# Editing a minibinder against a Bacillaceae DUF2971 domain-containing protein

The target is the DUF2971 domain-containing protein from Bacillaceae.

Target sequence: MMFMRDYYSNIYWHFTGGPKVDWEFVSSPKDLWNQPTKSSQESFNILTSILSSKKLIGNSTEKVSSTESTEKFCCVCDIPLKYLDNHKRYYGDVAIGFRAKSIHPKFNPVLYIDIENAPLIFSDRKIDPDKTFNENSPAGEFLDYILGLDKESLGSLSSFIKNTKFSESDEESFYGEREWRCLGDFHFKEDDVEVIILPDRFKSDLENFLAENGLNLNWVTILSWELIYKL

Starting binder: SRKEKLIDLPIDYLYQLKDRNVISDEQLEKLIDVVEKSFEENNFDFEAIKEIFKDRDGAGLSVLELMAKVFEKIKKEE

Structure prediction before any mutation:
Amino acid sequence: MMFMRDYYSNIYWHFTGGPKVDWEFVSSPKDLWNQPTKSSQESFNILTSILSSKKLIGNSTEKVSSTESTEKFCCVCDIPLKYLDNHKRYYGDVAIGFRAKSIHPKFNPVLYIDIENAPLIFSDRKIDPDKTFNENSPAGEFLDYILGLDKESLGSLSSFIKNTKFSESDEESFYGEREWRCLGDFHFKEDDVEVIILPDRFKSDLENFLAENGLNLNWVTILSWELIYKL
Amino acid sequence: SRKEKLIDLPIDYLYQLKDRNVISDEQLEKLIDVVEKSFEENNFDFEAIKEIFKDRDGAGLSVLELMAKVFEKIKKEE
Repeated sequence: MMFMRDYYSNIYWHFTGGPKVDWEFVSSPKDLWNQPTKSSQESFNILTSILSSKKLIGNSTEKVSSTESTEKFCCVCDIPLKYLDNHKRYYGDVAIGFRAKSIHPKFNPVLYIDIENAPLIFSDRKIDPDKTFNENSPAGEFLDYILGLDKESLGSLSSFIKNTKFSESDEESFYGEREWRCLGDFHFKEDDVEVIILPDRFKSDLENFLAENGLNLNWVTILSWELIYKL
Repeated sequence: SRKEKLIDLPIDYLYQLKDRNVISDEQLEKLIDVVEKSFEENNFDFEAIKEIFKDRDGAGLSVLELMAKVFEKIKKEE
């Protein structure tokens, strides 16, 4: 495949149709298989709210232990357009794409680790010398050491680390989501938006919304999934 | 040792940045060298790191700064 993992991403995507799940009970993308995304209409309404407010609200958290969570964040992914349809399956069919220059100063890539038998970074797990760390995740030894000493020592760093099984299968691993996080809200300007993707039937509604609200997105490309599948 | 384990976190982060094409092979090599020297000298050279990241607008730099703060805190407890 010409655009596998060896690409340089210039567009960062936020999907507005993510499922309403308790992420504490989700260990891999396939656990979302039968969980509905938001409808296309609800996802579109969220997109228009984002465009009106010119911010992504940092309302997401993840547990890092049985008693502690990350700071609040918002997120984007650096998955190339060609491979974005798998992400659509789990996060809905409406996405806003930001230019890299706008994302890089505010967002950081998530560091993924693979600590066997531990869905959380700081879960109460037994240390098993034969099964503590996946050999493809050497940072796990460092985190296992830190878990034994002082969770407060990680501070905000814990908001940028995610435990997931390392696998080439996008259904078994979050590694392929290629997540970036910004602590708190992300405030953007109209010219930070590069692309919007949605179902073809919403294109006219989006154009009417932009015109009615005086939003100047002259540089934004509006794509439909129907067009993307023909490319 | 604990010191040897502490360096594993920033090094693994840099390899993930390379795997995701956030940085190039050449940038990865330079960043590893700076991180290794920073650990040997017990002082993170953030000016060198920022220079390597400047054409990427600092992508991922804040996480490296957070890692350095964690290392400083751990060393104070020794």

Every structure and every outcome described here was computed, not measured in a lab.

## Round 1: D19S

Asp19 sits on the binder's helix 1, where its side chain hydrogen-bonded to the target's Tyr175. The edit put a shorter, uncharged serine there. The predicted binding came out about level, so the starting design stayed the best design so far. Ser19 lost the Tyr175 bond and rested against the target's Met4 instead. The binder's Asp57 and Ser62 also picked up hydrogen bonds, to His104 and Asn108, which may have offset the loss.

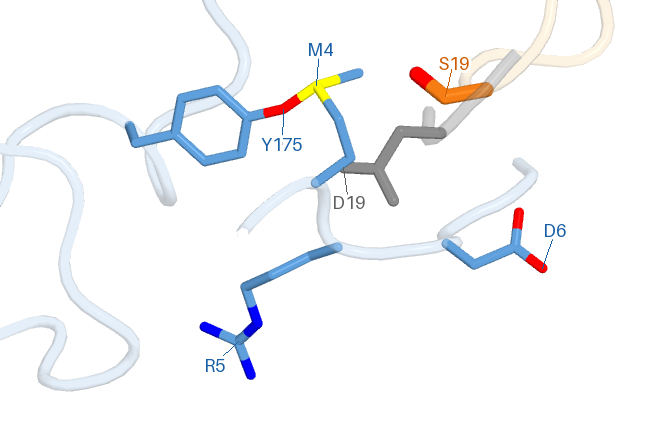
D19S, with the old side chain in gray, the new one in orange and the target's Met4, Arg5, Asp6 and Tyr175 in blue. Throughout, dashed lines are the polar contacts of just the one model drawn; the description keeps to bonds found in a majority of the models.

## Round 2: M67L

Met67, on helix 4, lay against the target's Leu157. Leucine is also nonpolar, but branched and a little shorter. The edited binder was expected to be a weaker one, and the edit was dropped. Leu67 still touched Leu157, and the binder's Lys5 even gained a salt bridge with Glu141. The contacts don't explain the drop.

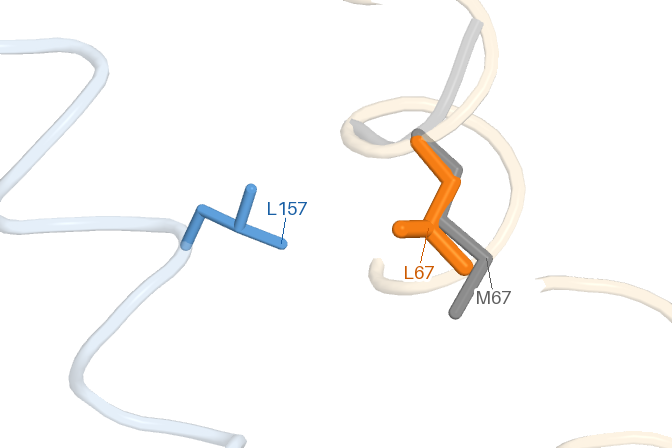
M67L, with the old binder laid onto the new pose and the target's Leu157 drawn.

## Round 3: Y13D/L66I

Two residues changed at once. Tyr13, on helix 1, rested on the target's Pro109 and Leu111 and hydrogen-bonded to the backbone of Pro109. Leu66, on helix 4, sat among Ser156, Leu157 and Phe160. This pair scored far below the best design so far, which was kept. The model gave no binding pose reliable enough to read contacts from. A negative charge in place of an aromatic ring beside proline and leucine is a likely problem, but the pair can't be split here.

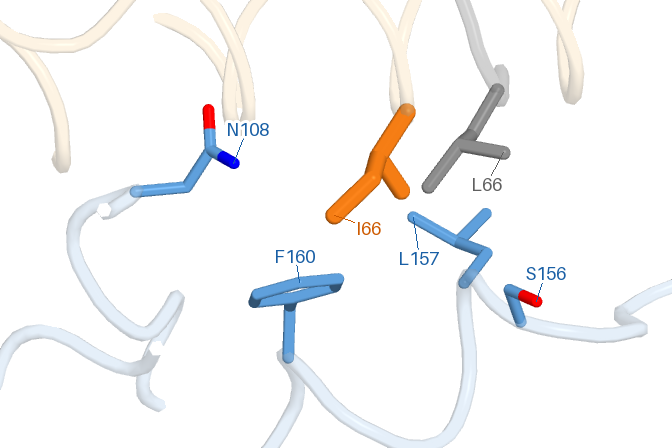
L66I, laid onto the earlier design's pose, with the target's Asn108, Ser156, Leu157 and Phe160.

## Round 4: Q16F/R56M

Gln16, on helix 1, hydrogen-bonded to the backbone of the target's Tyr112 and touched Tyr112 and Tyr175. Arg56, in the loop before helix 4, lay on Tyr8, and its backbone bonded to His104. Swapping both for nonpolar residues left the predicted binding roughly unchanged, and the best design so far stayed put. The pose shifted: Phe16 moved onto Pro109 and Met56 onto Pro105. New nonpolar contact may have paid for the lost hydrogen bonds.

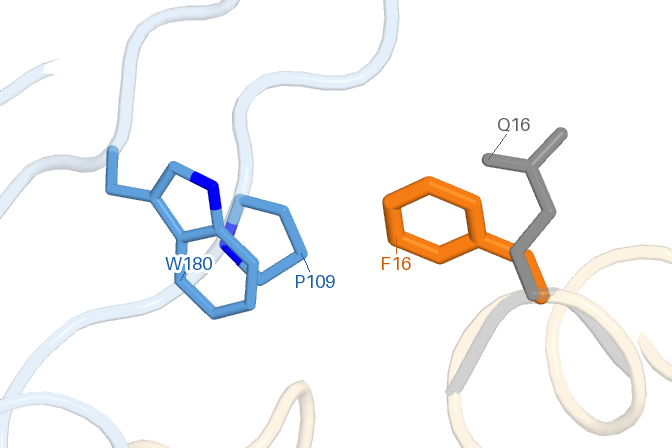
Q16F, with the old binder laid onto the new pose and the target's Pro109 and Trp180 drawn.

## Round 5: Y13L/L66I

Here the same two positions changed again, this time with leucine replacing Tyr13, which held Pro109 and Leu111, and isoleucine replacing Leu66. The double edit was expected to be a weaker binder and was not kept. Leu13 held on to Leu111 but lost Pro109, including the hydrogen bond, which a leucine side chain cannot make. Ile66 still reached Leu157, along with Ile146 and Ile161, in a shifted pose. The lost tyrosine contacts may account for part of the drop, though either edit could be responsible.

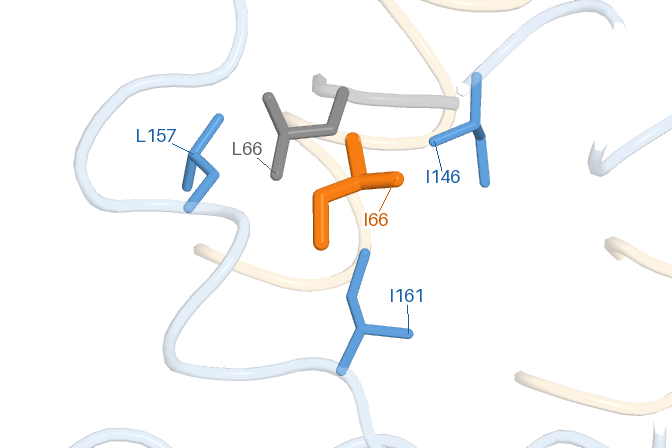
L66I, with the old binder laid onto the new pose and the target's Ile146, Leu157 and Ile161 drawn.

## Round 6: Y13R

This edit tested position 13 alone, exchanging the tyrosine on Pro109 and Leu111 for a long, positively charged arginine. It scored far below the best design so far and was discarded. Arg13 made only slight contact with the target's Val110, the pose moved, and the binder's Gln16 lost its hold on Tyr112. A charged chain is probably a poor substitute for an aromatic one on this largely nonpolar patch.

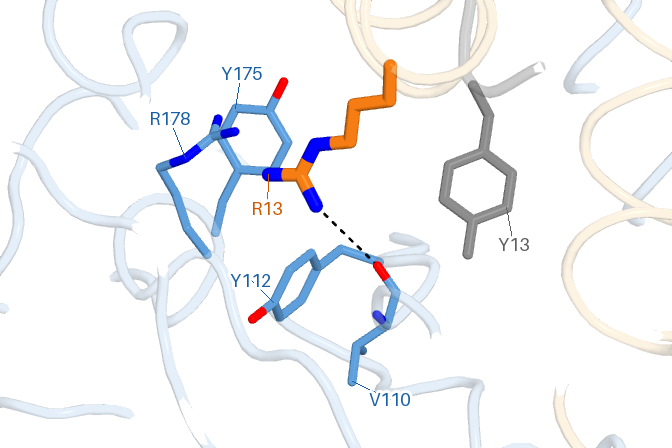
Y13R, with the old binder laid onto the new pose and the target's Val110, Tyr112, Tyr175 and Arg178 drawn.

## Round 7: V63Q/L66E

Both edits fell on helix 4. Val63 touched the target's Asn108 and Phe160, while Leu66 sat among Ser156, Leu157 and Phe160. With glutamine and glutamate in their places, the binder was expected to be weaker, so neither was carried forward. Gln63 kept its neighbours and added Leu157, but Glu66 was left with only faint contact. Placing a charge beside Leu157 and Phe160 is a plausible cause, though the edits were not separated.

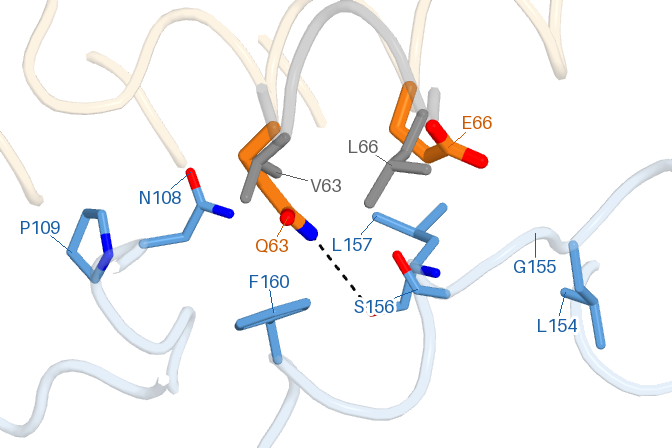
V63Q and L66E, with the target's Asn108, Pro109, Leu154, Gly155, Ser156, Leu157 and Phe160.

## Round 8: L9I

Leu9, on helix 1, lay against the target's Leu111 and Phe142. Isoleucine is the same size and just as nonpolar, only branched differently. The predicted binding hardly moved, and the best design so far remained in place. Ile9 gave up Leu111, kept Phe142 and found Pro138. One nonpolar contact replaced another, which fits the flat result.

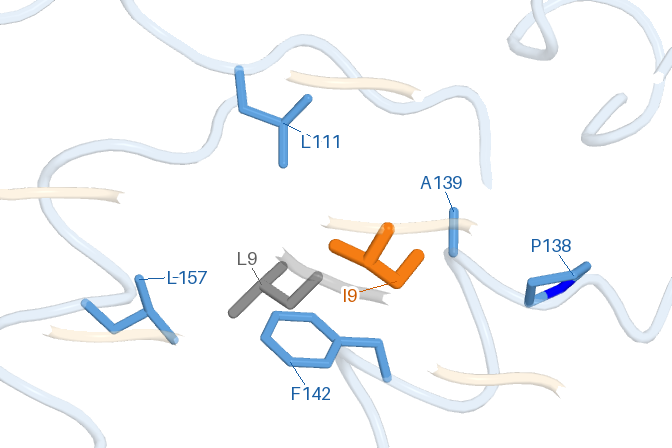
L9I, with the target's Leu111, Pro138, Ala139, Phe142 and Leu157.

## Round 9: S62Q

Ser62, at the start of helix 4, came near the target's Asn108 without making much of it. The edit gave it a longer side chain, still polar and uncharged. This version scored above the best design so far and replaced it. Gln62 hydrogen-bonded to Asn108, and in the shifted pose the binder's Asp57 bonded to His104. Glutamine's extra reach probably helped, even though Arg2 and Arg56 lost contacts.

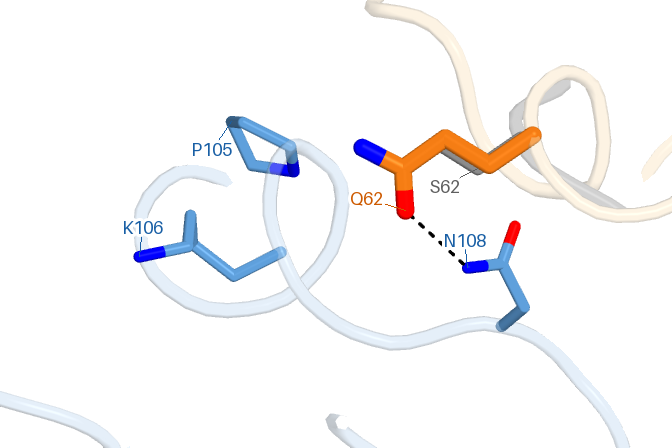
S62Q, with the target's Pro105, Lys106 and Asn108.

## Round 10: Q16M/L17V

Working now from the design with Gln62, this round changed two neighbours on helix 1. Gln16 bonded to the backbone of the target's Tyr112 and touched Tyr175; Leu17 rested on Pro109. The pair scored far below the best design so far and was rejected. Met16 and Val17 both ended up on Pro109, the pose shifted, and Asp19 lost its bond to Tyr175. Losing polar contacts may have hurt, but the edits can't be told apart.

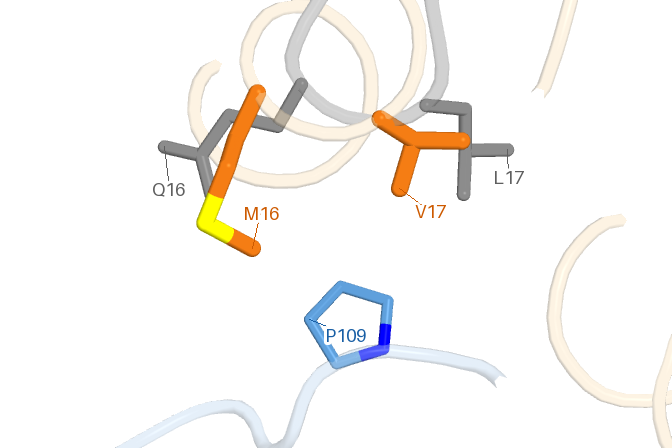
Q16M and L17V, with the old binder laid onto the new pose and the target's Pro109 drawn.

## Round 11: D57G/G60N

These two sit in the loop before helix 4. Asp57 hydrogen-bonded to the target's His104, and the backbone of Gly60 bonded to Asn108. The double edit was expected to be a weaker binder, and the design with Gln62 stood. Gly57 kept little of His104, while Asn60 gained several contacts, including hydrogen bonds to the backbone of Pro105 and Lys106. Since the pose also cost Arg20 and Ala59 some contacts, the new bonds may not have covered the losses.

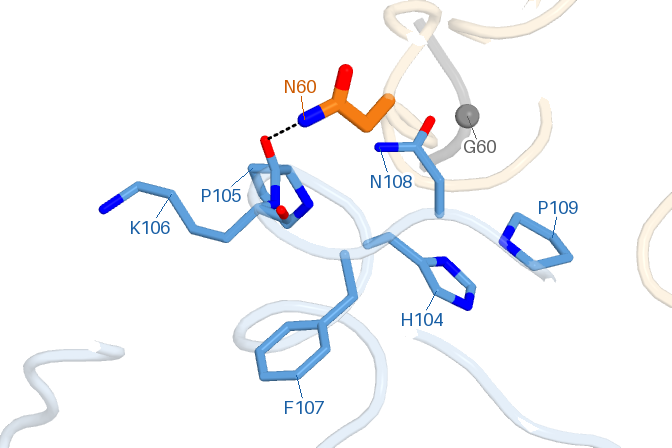
G60N, with the target's His104, Pro105, Lys106, Phe107, Asn108 and Pro109.

## Round 12: L17N

Leu17, on helix 1, was changed alone this time, from a nonpolar residue resting on the target's Pro109 to a polar asparagine. The result scored below the best design so far, and Leu17 was retained. Asn17 still touched Pro109, but the binder's Arg20 lost its hydrogen bond to the backbone of Arg178. A polar side chain is probably a poorer partner for proline.

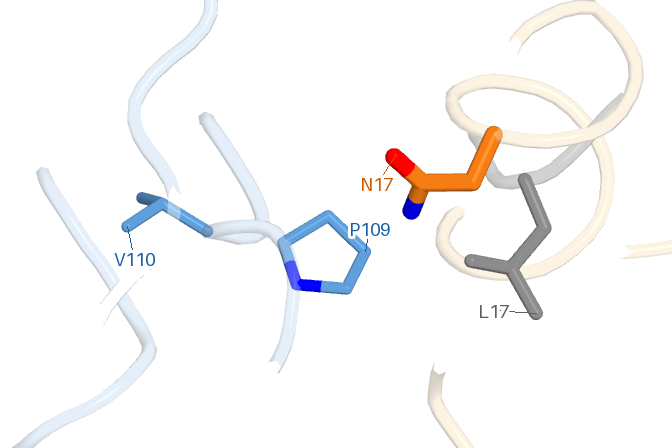
L17N, with the target's Pro109 and Val110.

## Round 13: L66F

Leu66 sat among the target's Ser156, Leu157 and Phe160. Phenylalanine keeps the site nonpolar but is bulkier and aromatic. It was expected to make a weaker binder, so the leucine stayed. Phe66 reached Leu183 but let go of Leu157, as did the neighbouring Met67. The larger ring may simply fit this spot less well.

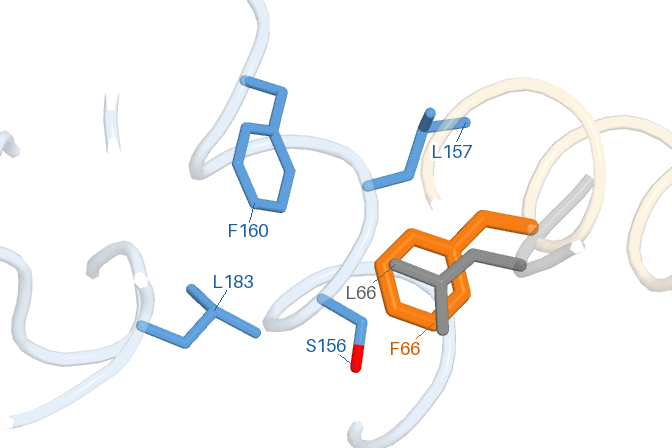
L66F, with the target's Ser156, Leu157, Phe160 and Leu183.

## Round 14: D12L/R20H

Both edits were on helix 1. Asp12 had only slight contact with the target's Leu111 and Ile121. Arg20 lay on Pro109 and Arg178 and hydrogen-bonded to the backbone of Val110, Arg178 and Glu179. Together the edits scored above the best design so far and were carried forward. Leu12 settled on Leu111 and Ile121, a natural match for a nonpolar side chain. His20 hydrogen-bonded to Asp78, Arg178 and Trp180. The credit belongs to the pair, as neither was tried alone.

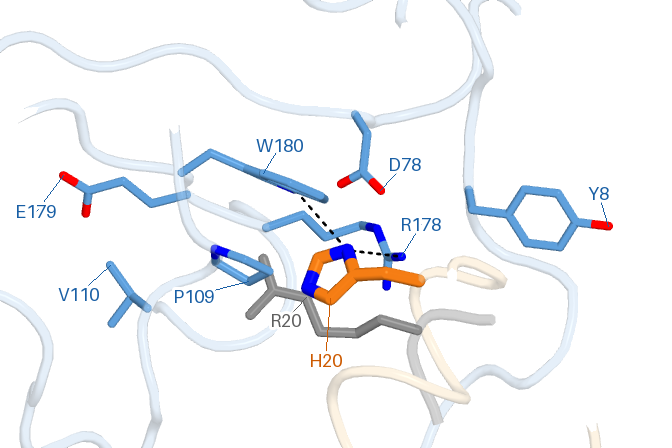
R20H, with the target's Tyr8, Asp78, Pro109, Val110, Arg178, Glu179 and Trp180.

## Round 15: E4K/I49V

Glu4, on helix 1, was only loosely near the target's Arg125, and Ile49, on helix 3, had no steady contact with the target. Changing them to lysine and valine made no real difference to the predicted binding, so the design with Leu12, His20 and Gln62 was kept. Neither new residue held a steady contact, which fits positions at or beyond the interface's edge.

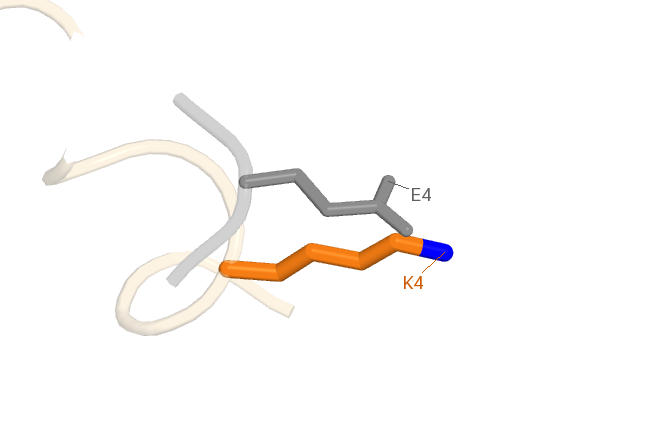
E4K, where no target residue is close enough to be drawn.

## Round 16: K5S

Lys5, on helix 1, lay along the target's Arg125, Ile146 and Leu147, and its backbone bonded to Arg125. Serine removed both the length and the charge. The edit scored about level with the best design so far, which was not replaced. Ser5 touched only Arg125, while the binder's Arg2 moved onto Leu147. That may have covered part of the loss.

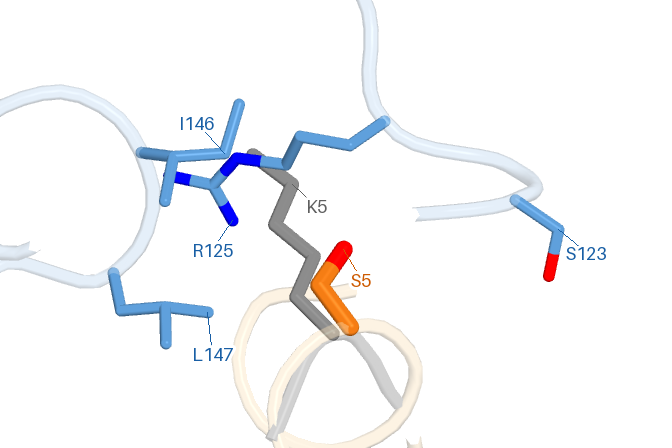
K5S, with the target's Ser123, Arg125, Ile146 and Leu147.

## Round 17: K5S/N21G

K5S returned, joined by an edit at Asn21, in the loop after helix 1, whose side chain hydrogen-bonded to the target's Tyr8. Once more the prediction was a near tie, and nothing was carried forward. Ser5 and Gly21 both made only light contact, and Arg2 again reached Leu147. Glycine has no side chain to bond Tyr8, so that bond seems to count for little here.

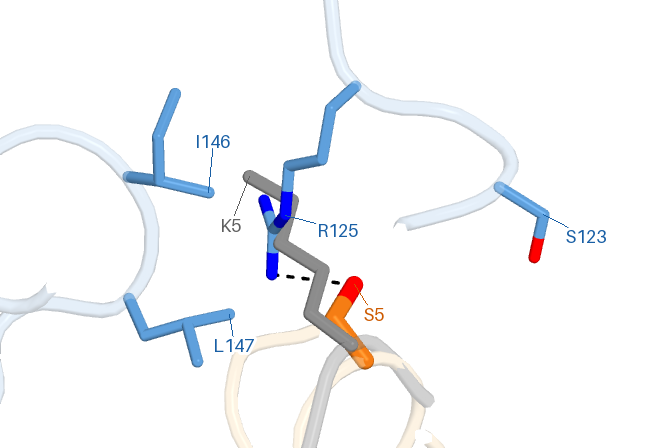
K5S, in the double edit, with the target's Ser123, Arg125, Ile146 and Leu147.

## Round 18: D57G

Asp57, in the loop before helix 4, hydrogen-bonded to the target's His104. This round removed its side chain, leaving Gly60 alone. The predicted binding stayed about the same, and so did the best design so far. Gly57 only brushed His104 and Pro105, while Arg2 gained Leu147. The aspartate's bond was apparently not essential in this design.

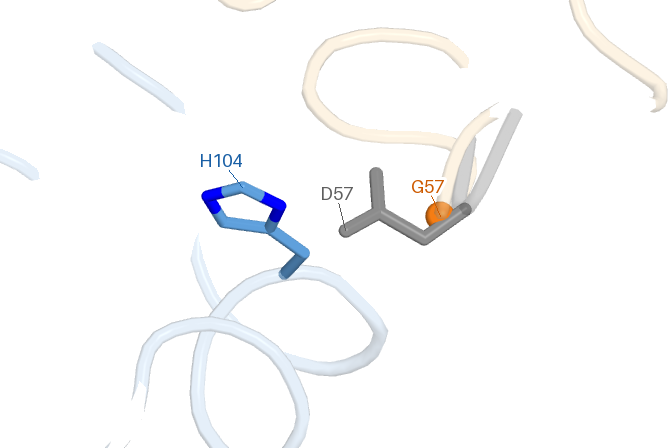
D57G, with the target's His104.

## The resulting design

The best design overall carries D12L, R20H and S62Q. It scores far above the starting binder and is expected to be a much stronger one, though whether it truly binds is unknown.

Final binder: SRKEKLIDLPILYLYQLKDHNVISDEQLEKLIDVVEKSFEENNFDFEAIKEIFKDRDGAGLQVLELMAKVFEKIKKEE

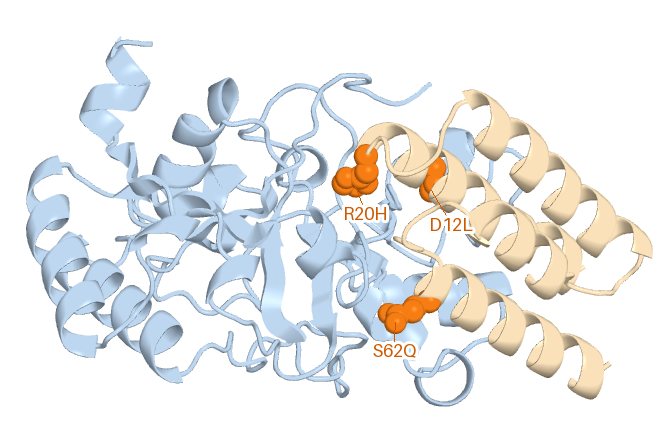
The whole final complex, with the target in pale blue, the binder in pale orange and the side chains that differ from the start as orange spheres.

## What this target wants from a binder

The predictions favor two helices with nonpolar side chains at their core. On helix 1, keep Tyr13 against the target's Pro109 and Leu111: arginine alone was far worse there, and aspartate and leucine also lost, though alongside L66I. Keep Leu17 on Pro109, since asparagine lost alone and valine lost in a pair. Leucine at 12 suits Leu111 and Ile121, and histidine at 20 suits the polar groups around Asp78 and Arg178, but those two were only tested together.

On helix 4, leucine is favored at 66, beside Leu157 and Phe160. Phenylalanine lost on its own, and isoleucine and glutamate lost in pairs. Methionine is favored at 67. At 62, a side chain long enough to hydrogen-bond with Asn108 is worth having.

Positions 5, 9, 19 and 57 tolerated the single edits tried, so they are places to adjust other properties. Position 16 is unsettled: phenylalanine held level in one pair, while methionine was in a pair that did far worse. Gly60 is best left alone, with some doubt, because its only edit came with D57G. Above all, avoid putting charge into the nonpolar contacts at 13 and 66, and don't assume that an extra hydrogen bond will make up for a disturbed pose.